Q: A phenylalanine sits between two valines on a strand of bacterial acylphosphatase, with a helix alongside. What does a nanobody need to cover this site?

The target is: MQRCFVRVSGKVQGVWYRASAKARAQELGLTGYVKNLEDGQVALVLQGAEPAVAQMLDWCAQGPEQAKVDRVFVDDDWGDEIFLDFSVED

The starting nanobody is: EVQLLESGGGEVQPGGSLRLSCAASGFSIIIYPMSWYRQAPGKQREWVSTISISGTTYYAESVKGRFTISRDNAKNTLYLQMSSLRAEDTAVYYCARHNTLLFDPESDGEDAVWGQGTLVTVKP

Modelled complex:
């Protein structure tokens, strides 16, 4: 099982990024969460099969149509919390 | 522990070929962009090639058409197939893992994880 923390910067809040991310993650069978950060970034935690995590990361670099993604930082040495679903958090 | 171990360097005649390998450990090679860089004596390190997480490949103009980057996900290993080698290709070649998915050609890999390098010598 692969787990990673993801931080996305750009025009990524107020553009349906979190809702779109949840839909894509659920489609790929991933668990974790997506949330907006106070600095304007979006954070994700992704947990699941390695190929599904890689596909989700590729999606994160694109985002939904109205998003303009500038950077995607990935850290796979992150936490040990287990997630049973994929949620949008605040 | 995250490690990158390059191998496959050596001496070769002009026009020859070599395949470099970079064995990765401590992380999955498919969730990070991976690159080759090289540094000739007395020169700054220069970017050679990148493979993105989606498998898209990019090359510096000086090596385009002669070098091929690839990976074997099952072996967690990055490769650089070099052909039509020239004296100016003589350098220490480094494998690098990038911590961001959108590669910026101007960043030169400052926040990357680096291997120790493997020497390629192309005889005059």
């Amino acid at each position: 099982m692969q787990r990673c923390f993801v931080r996305v910067s750009g025009k990524v809040q107020g553009v349906w990024y979190r809702a779109s991310a949840k839909a894509r993650a659920q489609e790929l069978g991933l668990t974790g969460y997506v949330k907006n950060l106070e600095d304007g970034q979006v954070a994700l935690v992704l947990q699941g099969a390695e190929p599904a995590v890689a596909q989700m990361l590729d999606w994160c670099a694109q985002g939904p149509e109205q998003a303009k993604v500038d950077r995607v930082f990935v850290d796979d040495d992150w936490g040990d919390e287990i997630f049973l679903d994929f949620s949008v958090e605040d | 522990e995250v490690q990158l171990l390059e191998s496959g360097g050596g001496e070769v005649q002009p026009g020859g070929s070599l395949r470099l390998s970079c064995a990765a450990s401590g992380f999955s090679i498919i969730i990070y962009p991976m690159s080759w860089y090289r540094q000739a004596p007395g020169k700054q390190r220069e970017w050679v090639s990148t493979i993105s997480i989606s498998g898209t490949t990019y090359y510096a103009e000086s090596v385009k058409g002669r070098f091929t980057i690839s990976r074997d996900n099952a072996k967690n290993t990055l490769y650089l197939q070099m052909s039509s080698l020239r004296a100016e290709d003589t350098a220490v070649y480094y494998c690098a893992r990038h911590n961001t998915l959108l590669f910026d050609p101007e960043s030169d890999g400052e926040d990357a994880v680096w291997g120790q390098g493997t020497l390629v010598t192309v005889k005059p």

A: Every structure and effect on binding here is a prediction, presumably a sensible guess but never a measurement. Numbering runs sequentially along each chain, without an antibody scheme. Initially the binder's CDR3 loop pairs its backbone with target Val72 and Val74, which flank that phenylalanine, Phe73. CDR2 meets the helix, and CDR1 spans the helix and the strand's end. Each variant is compared with the incumbent, the best design so far.

Q: What does T100M+L102W do?

A: Binder Thr100 rests on target Val72 and Phe73, and binder Leu102 on target Ala61, Val69 and Asp70. The pair is predicted to be damaging. Methionine shifts to target Arg71 and tryptophan only grazes Asp70. The lost packing probably outweighs a new hydrogen bond from binder Asn99 to the strand.

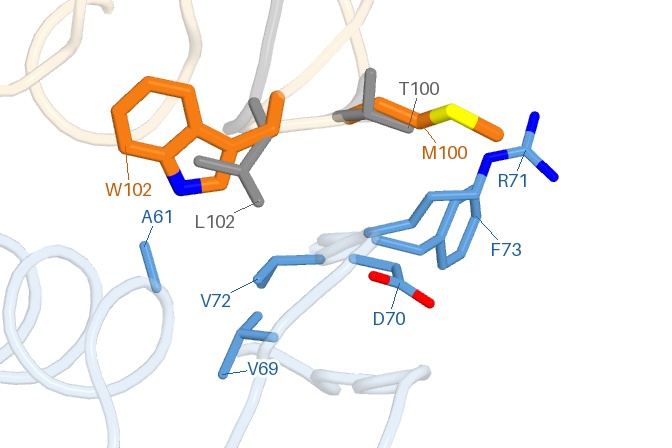
T100M+L102W near target Ala61 and Val69 through Phe73, with old side chains gray, new ones orange and target residues blue. Only one of the repeated predictions is pictured each time, with dashes for its possible hydrogen bonds; the text counts only contacts that most of the models share.

Q: And S54Y+L102T?

A: Binder Ser54 brushes target Asp58, while binder Leu102 lies between the helix and the start of the strand. Affinity is expected to fall sharply. No reliable bound arrangement emerges, so the loss of leucine's nonpolar surface is only a possible cause.

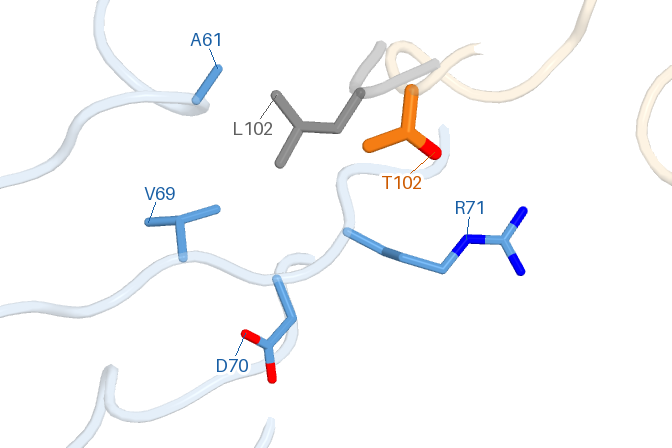
L102T beside target Ala61, Val69, Asp70 and Arg71.

Q: How about I30P+L102V?

A: Binder Ile30 leans on target Glu50, and the leucine covers the patch around target Val69. This variant is predicted to be severely damaging, and its placement is uncertain. Proline could distort CDR1, or valine could be too short for the patch.

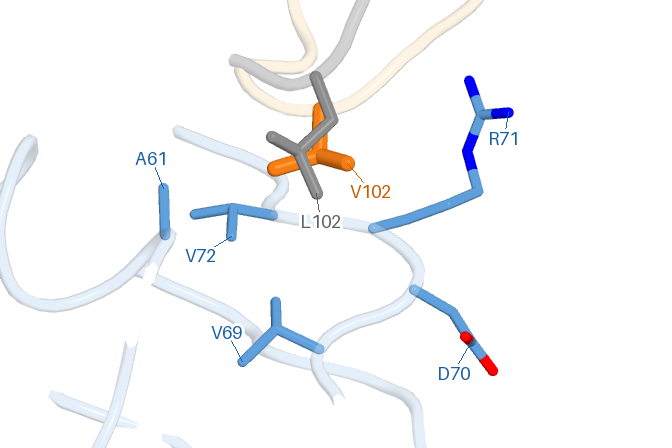
L102V with target Ala61 and Val69 through Val72.

Q: What follows from S54Q+L101V?

A: The serine skims target Asp58. Binder Leu101 contacts target Leu57, Val72 and Val74, and forms a backbone hydrogen bond with Val72. The replacements are expected to reduce affinity. Glutamine gains a hydrogen bond to Asp58, but valine reaches only Val72, suggesting that leucine's length is needed to bridge strand and helix.

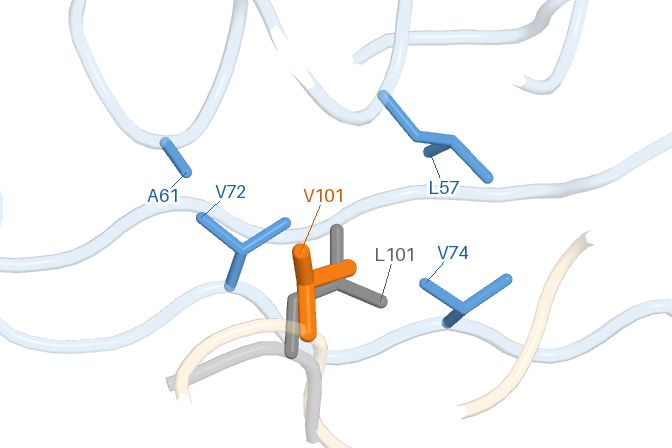
L101V among target Leu57, Ala61, Val72 and Val74.

Q: What about N99H+T100N?

A: Binder Asn99 lies against target Phe73 and pairs backbones with Val74; the threonine touches Val72 and Phe73. This is predicted to be advantageous, and the variant becomes the incumbent. Binder His99 keeps the old contacts and adds a hydrogen bond to the Val74 backbone, while binder Asn100 meets target Arg71 and bonds to the Val72 backbone. Extra bonds along the strand plausibly help, though neither replacement can be credited alone.

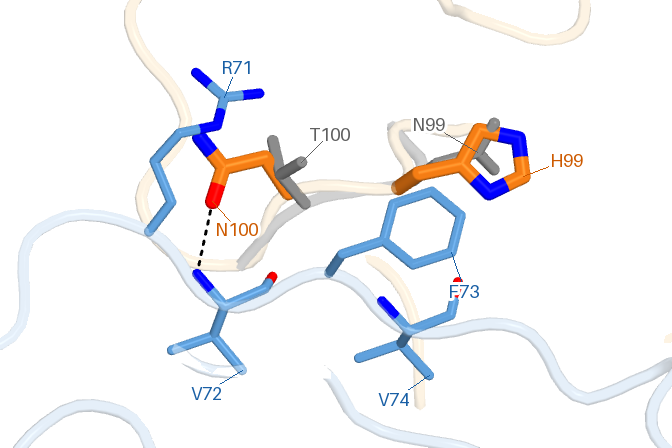
N99H+T100N along target Arg71, Val72, Phe73 and Val74.

Q: How does I31S+H99W+L102V compare?

A: Binder Ile31 touches target Gln2, Leu57 and Asp76, the histidine holds the strand, and the leucine now meets target Val69, Asp70 and Arg71. A large loss of affinity is expected. The complex cannot be modelled with confidence; shrinking two hydrophobic side chains while enlarging the histidine may disturb too much.

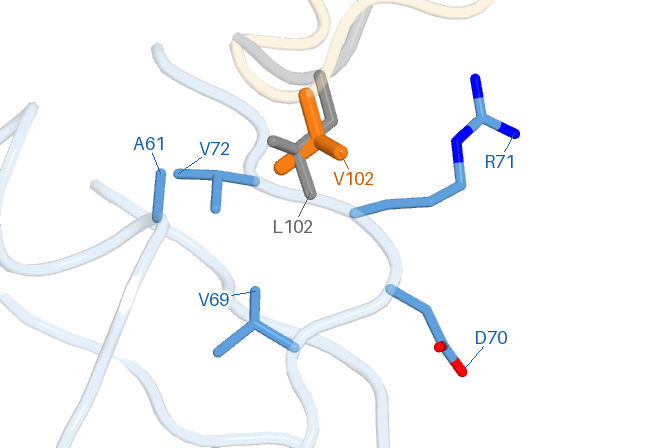
L102V facing target Ala61, Val69, Asp70 and Arg71.

Q: And Y32I+L101V?

A: Binder Tyr32 contacts target Val74 and hydrogen-bonds to both the side chain and backbone of Asp76; binder Leu101 bridges strand and helix. The combination is predicted to be damaging. Isoleucine keeps only Val74, valine keeps only Val72, and binder Ile31 loses target Leu57. Both the missing hydroxyl and the thinner hydrophobic cluster probably matter.

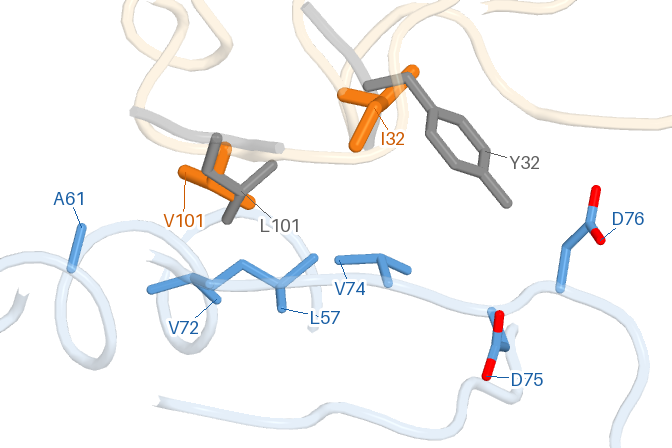
Y32I+L101V against target Leu57, Val72, Val74 and Asp76.

Q: What happens with S28Y+N100E?

A: Binder Ser28 hydrogen-bonds to target Glu50, and the asparagine engages target Arg71 and the Val72 backbone. The pair is predicted to be tolerated, with no clear gain, so the incumbent stays. Glutamate forms a salt bridge with Arg71 and touches Phe73, while tyrosine simply rests on Glu50. The new contacts may just offset the two lost hydrogen bonds.

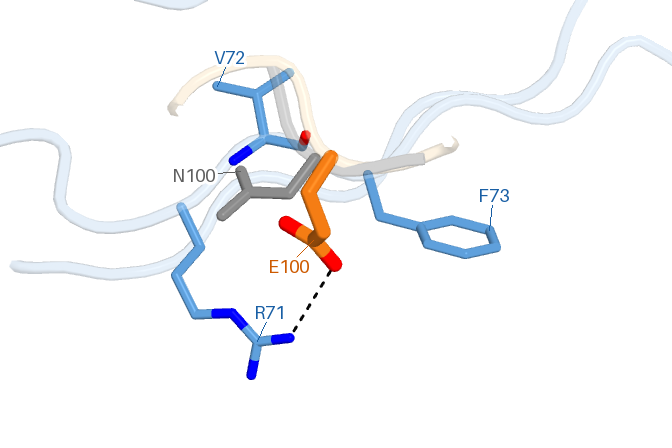
N100E next to target Arg71, Val72 and Phe73.

Q: What of F27H+H99I?

A: Binder Phe27 scarcely reaches target Asp76, and binder His99 sits on target Phe73, bonding twice to Val74. This is expected to reduce affinity greatly. Binder His27 now contacts Asp76, and isoleucine retains Phe73 and the backbone pairing but lacks the side-chain hydrogen bond. That loss may contribute, as may a change in how CDR1 is supported without its phenylalanine.

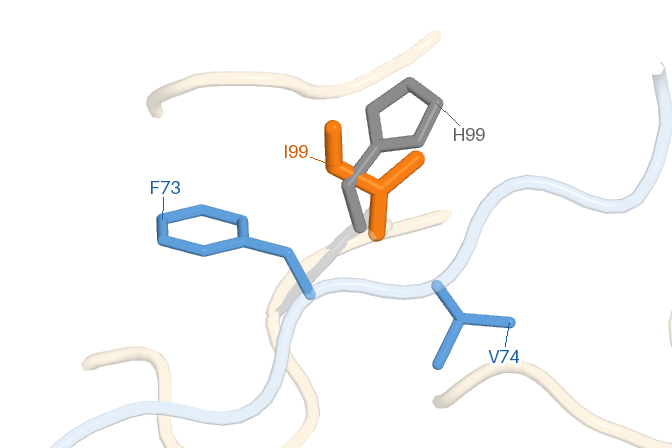
H99I beside target Phe73 and Val74.

Q: How does N100Y+E106R+G109P fare?

A: The asparagine touches target Arg71 and bonds to Val72, whereas binder Glu106 and Gly109 have no lasting target contact. The trio is expected to enhance affinity and is carried forward. Binder Tyr100 lies across target Arg71 and Phe73, both good partners for an aromatic ring. The other two positions still make no consistent contact, but binder Glu110 gains a salt bridge with Arg71, so they might help by shaping the loop.

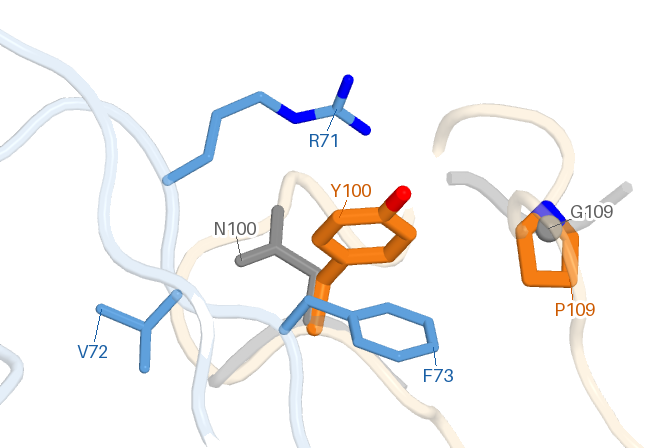
N100Y+G109P with target Arg71, Val72 and Phe73.

Q: And I30N+Y32I+H99M?

A: The isoleucine meets target Glu50, the tyrosine Val74 and Asp76, and the histidine Phe73 through Asp75. Replacing them is predicted to be highly damaging. No trustworthy pose results, though removing side-chain hydrogen bonds from two loops is a plausible cause.

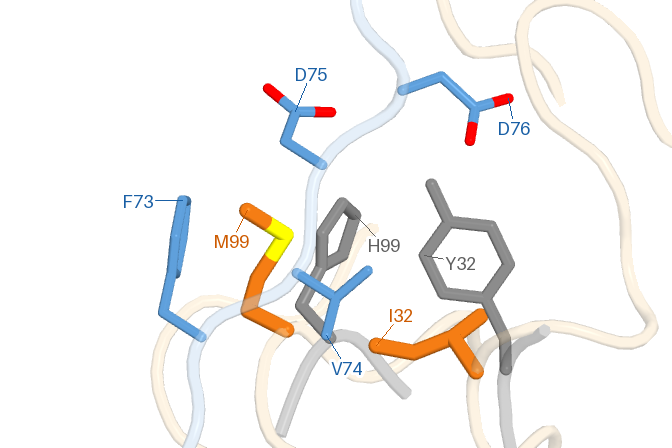
Y32I+H99M along target Phe73 through Asp76.

Q: What does I31T+Y32L+Y100I do?

A: Binder Ile31 and Tyr32 together cover target Gln2, Leu57, Val74 and Asp76, and binder Tyr100 covers target Arg71 and Phe73. Predicted affinity drops steeply. The new contacts are too uncertain to describe, so blame cannot be divided between the two lost rings and the smaller, more polar threonine.

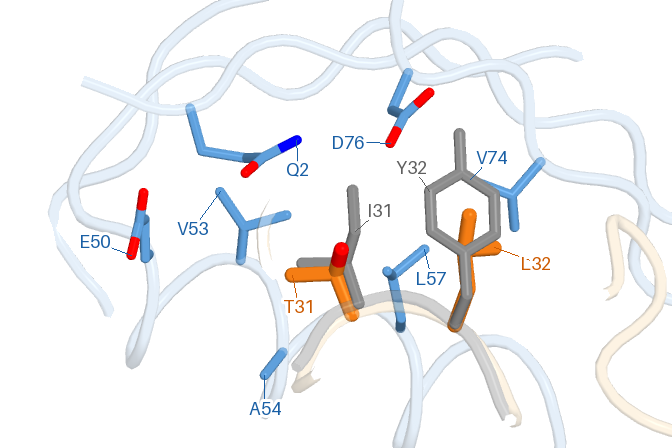
I31T+Y32L near target Gln2, Leu57, Val74 and Asp76.

Q: What about H99N+Y100T+L102I?

A: The histidine and tyrosine line the strand, and the leucine rests on target Ala61 and Val69. This variant is predicted to be strongly damaging. Asparagine gives up target Asp75 and the extra bond to Val74, while threonine and isoleucine keep their predecessors' partners. Those contacts only partly explain so large an effect.

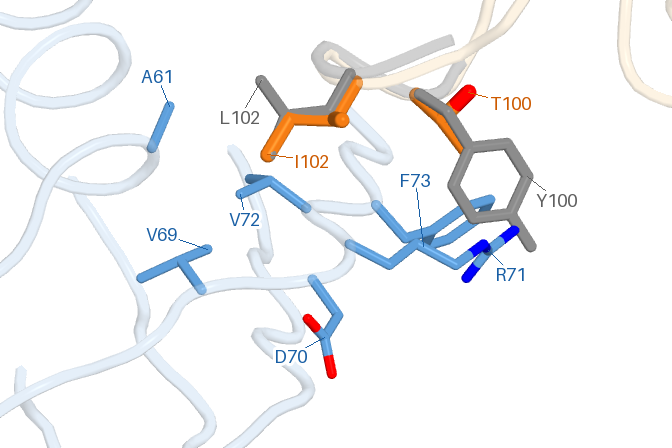
Y100T+L102I by target Ala61, Val69, Arg71 and Phe73.

Q: And S54D+Y58D?

A: Binder Ser54 is at the edge of contact with target Asp58, and binder Tyr58 has no regular partner on the target. The pair is predicted to be advantageous, and both join the incumbent. Binder Asp54 now lies near target Asp58, where like charges should repel, and the binder's own Asp58 makes no stable contact. Binder Ser28 gains packing against target Glu50, but the contacts do not really explain the improvement.

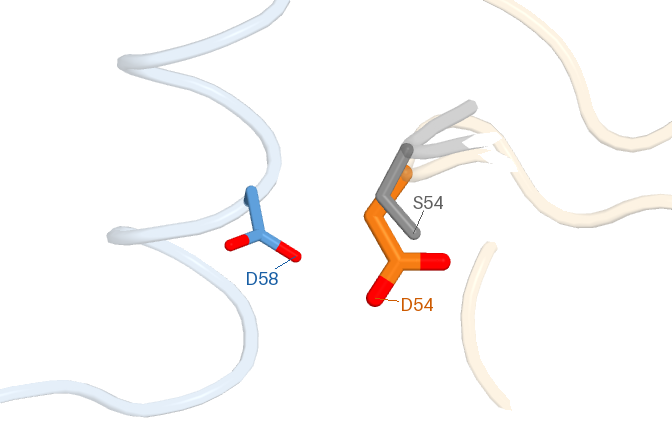
S54D opposite target Asp58.

Q: What comes of D54R+R97Y+Y100W?

A: The aspartate faces target Asp58, binder Arg97 grazes target Asp76, and the tyrosine spans target Arg71 and Phe73. Expected affinity is essentially unchanged, and the incumbent remains. Binder Arg54 makes a salt bridge with target Asp58, tryptophan adds target Val72, and binder Tyr97 finds no steady partner. Packing lost elsewhere, at target Glu50 and Val69, may cancel the gains.

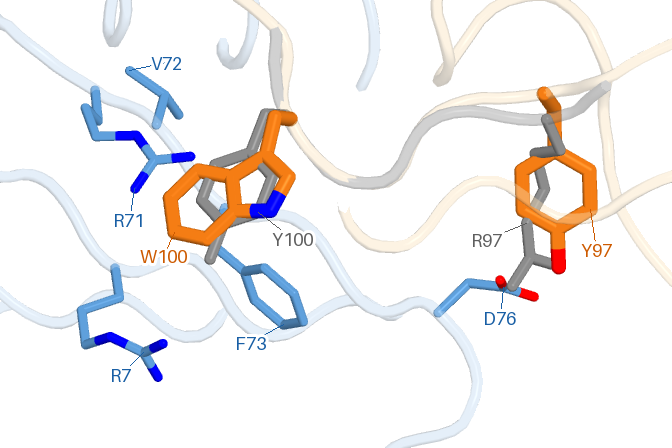
R97Y+Y100W with target Arg7, Arg71, Val72, Phe73 and Asp76.

Q: How about I31Y+Y100W?

A: Binder Ile31 nestles among target Gln2, Ala54, Leu57 and Asp76, with binder Tyr100 over target Arg71 and Phe73. These replacements are expected to reduce affinity substantially. The new tyrosine reaches target Cys4 and Val53 but leaves Ala54, and tryptophan again adds Val72. Since tryptophan also appears in a tolerated variant, excess bulk at binder position 31 is the likelier cause.

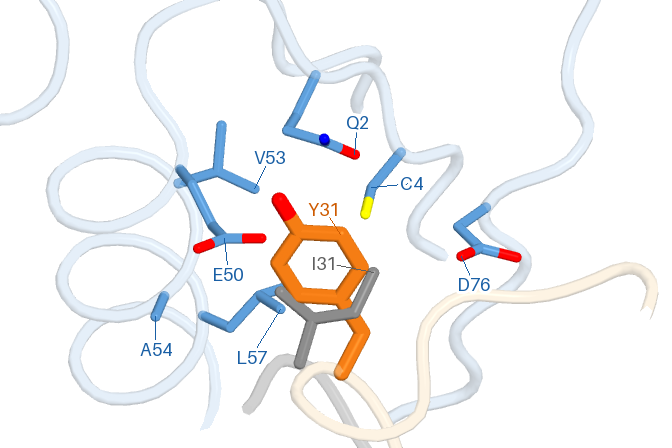
I31Y amid target Gln2, Cys4, Val53, Ala54, Leu57 and Asp76.

Q: And I30V+I31V+L101R?

A: The two isoleucines line the target helix from Glu50 to Leu57, and the leucine sits among target Leu57, Val72 and Val74. The set is predicted to be very damaging, with no dependable placement of the binder. A charge forced into that hydrophobic cluster is a natural suspect, although both CDR1 residues also shrink.

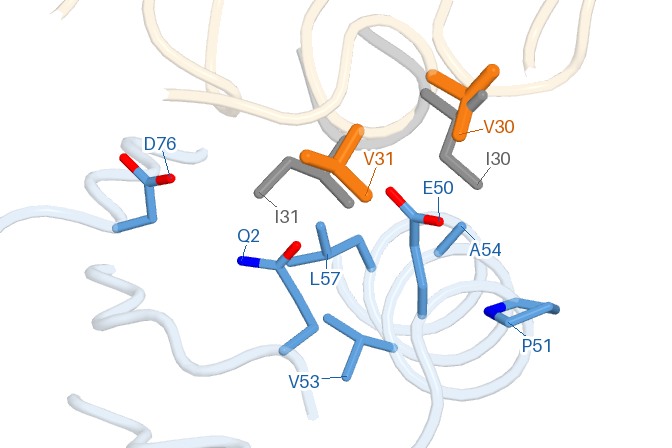
I30V+I31V, laid onto the incumbent's pose, near target Glu50, Ala54, Leu57 and Asp76.

Q: What happens with Y32T+L101I?

A: The tyrosine touches target Val74 and bonds twice to Asp76, and the leucine fills the hydrophobic cluster. Much lower affinity is expected. Isoleucine keeps all of leucine's partners, but threonine retains only Val74. Binder Ser28 and His99 each lose a hydrogen bond, and binder Ile31 leaves Asp76. Losing the tyrosine seems to loosen its surroundings, despite a new salt bridge from binder Arg97 to target Asp76, though isoleucine's shape may also contribute.

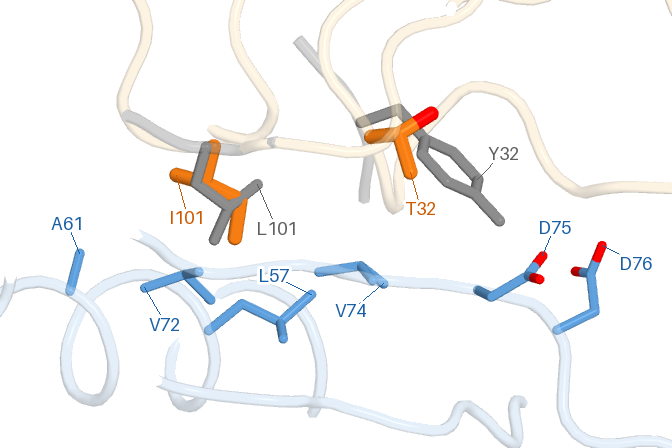
Y32T+L101I beside target Leu57, Val72, Val74 and Asp76.

Q: What does S28Y+I31V do?

A: The serine bonds to target Glu50, and the isoleucine touches target Gln2, Ala54, Leu57 and Asp76. This pair is predicted to be damaging. Tyrosine preserves a bond to Glu50 here, while valine trades Asp76 for target Cys4. With S28Y tolerated in another combination, the shorter valine is the more probable cause.

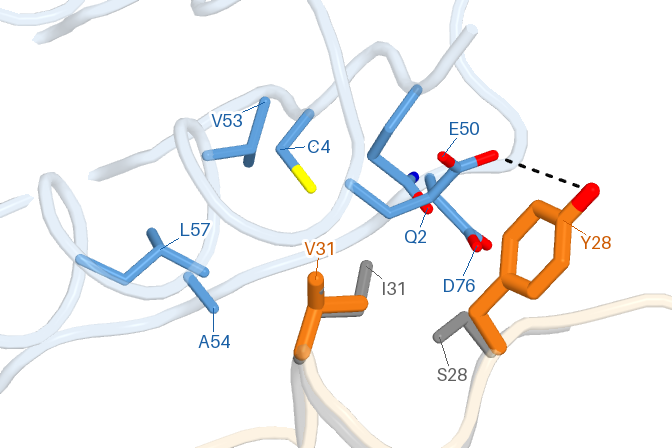
S28Y+I31V around target Gln2, Cys4, Glu50, Ala54, Leu57 and Asp76.

Q: Which design is best overall?

A: The incumbent, which differs from the start by S54D+Y58D+N99H+T100Y+E106R+G109P. Together these are expected to enhance affinity greatly, and the interface is modelled with confidence.

Its sequence is: EVQLLESGGGEVQPGGSLRLSCAASGFSIIIYPMSWYRQAPGKQREWVSTISIDGTTDYAESVKGRFTISRDNAKNTLYLQMSSLRAEDTAVYYCARHHYLLFDPRSDPEDAVWGQGTLVTVKP

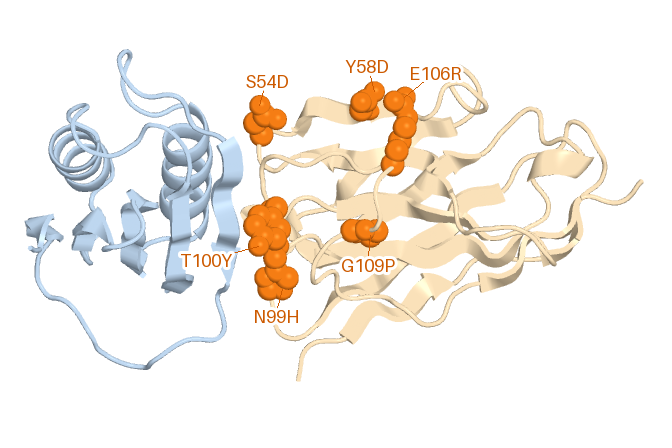
The whole final complex, with the target pale blue, the binder pale orange and side chains that differ from the start as orange spheres.

Q: So what does this target want from a binder?

A: The predictions favor a CDR3 that pairs its backbone with target Val72 and Val74. In that loop they favor His99 for an added hydrogen bond to the strand, an aromatic ring at 100 over target Arg71 and Phe73, and Glu110 within reach of that arginine. Leucine is preferred at binder 101, between target Leu57 and the two valines, and at binder 102, against target Ala61 and Val69. In CDR1 they favor a medium hydrophobic residue, Ile31, against the helix, and Tyr32 bonded to target Asp76.

Binder positions 28, 54 and 100 appear more accommodating, although an added salt bridge is no guarantee of better predicted affinity. The changes to avoid are resizing Ile31, removing the ring and hydroxyl of Tyr32, and swapping either leucine for a beta-branched, bulky or charged residue. Every variant combines replacements, so each of these preferences is an inference from the overall pattern.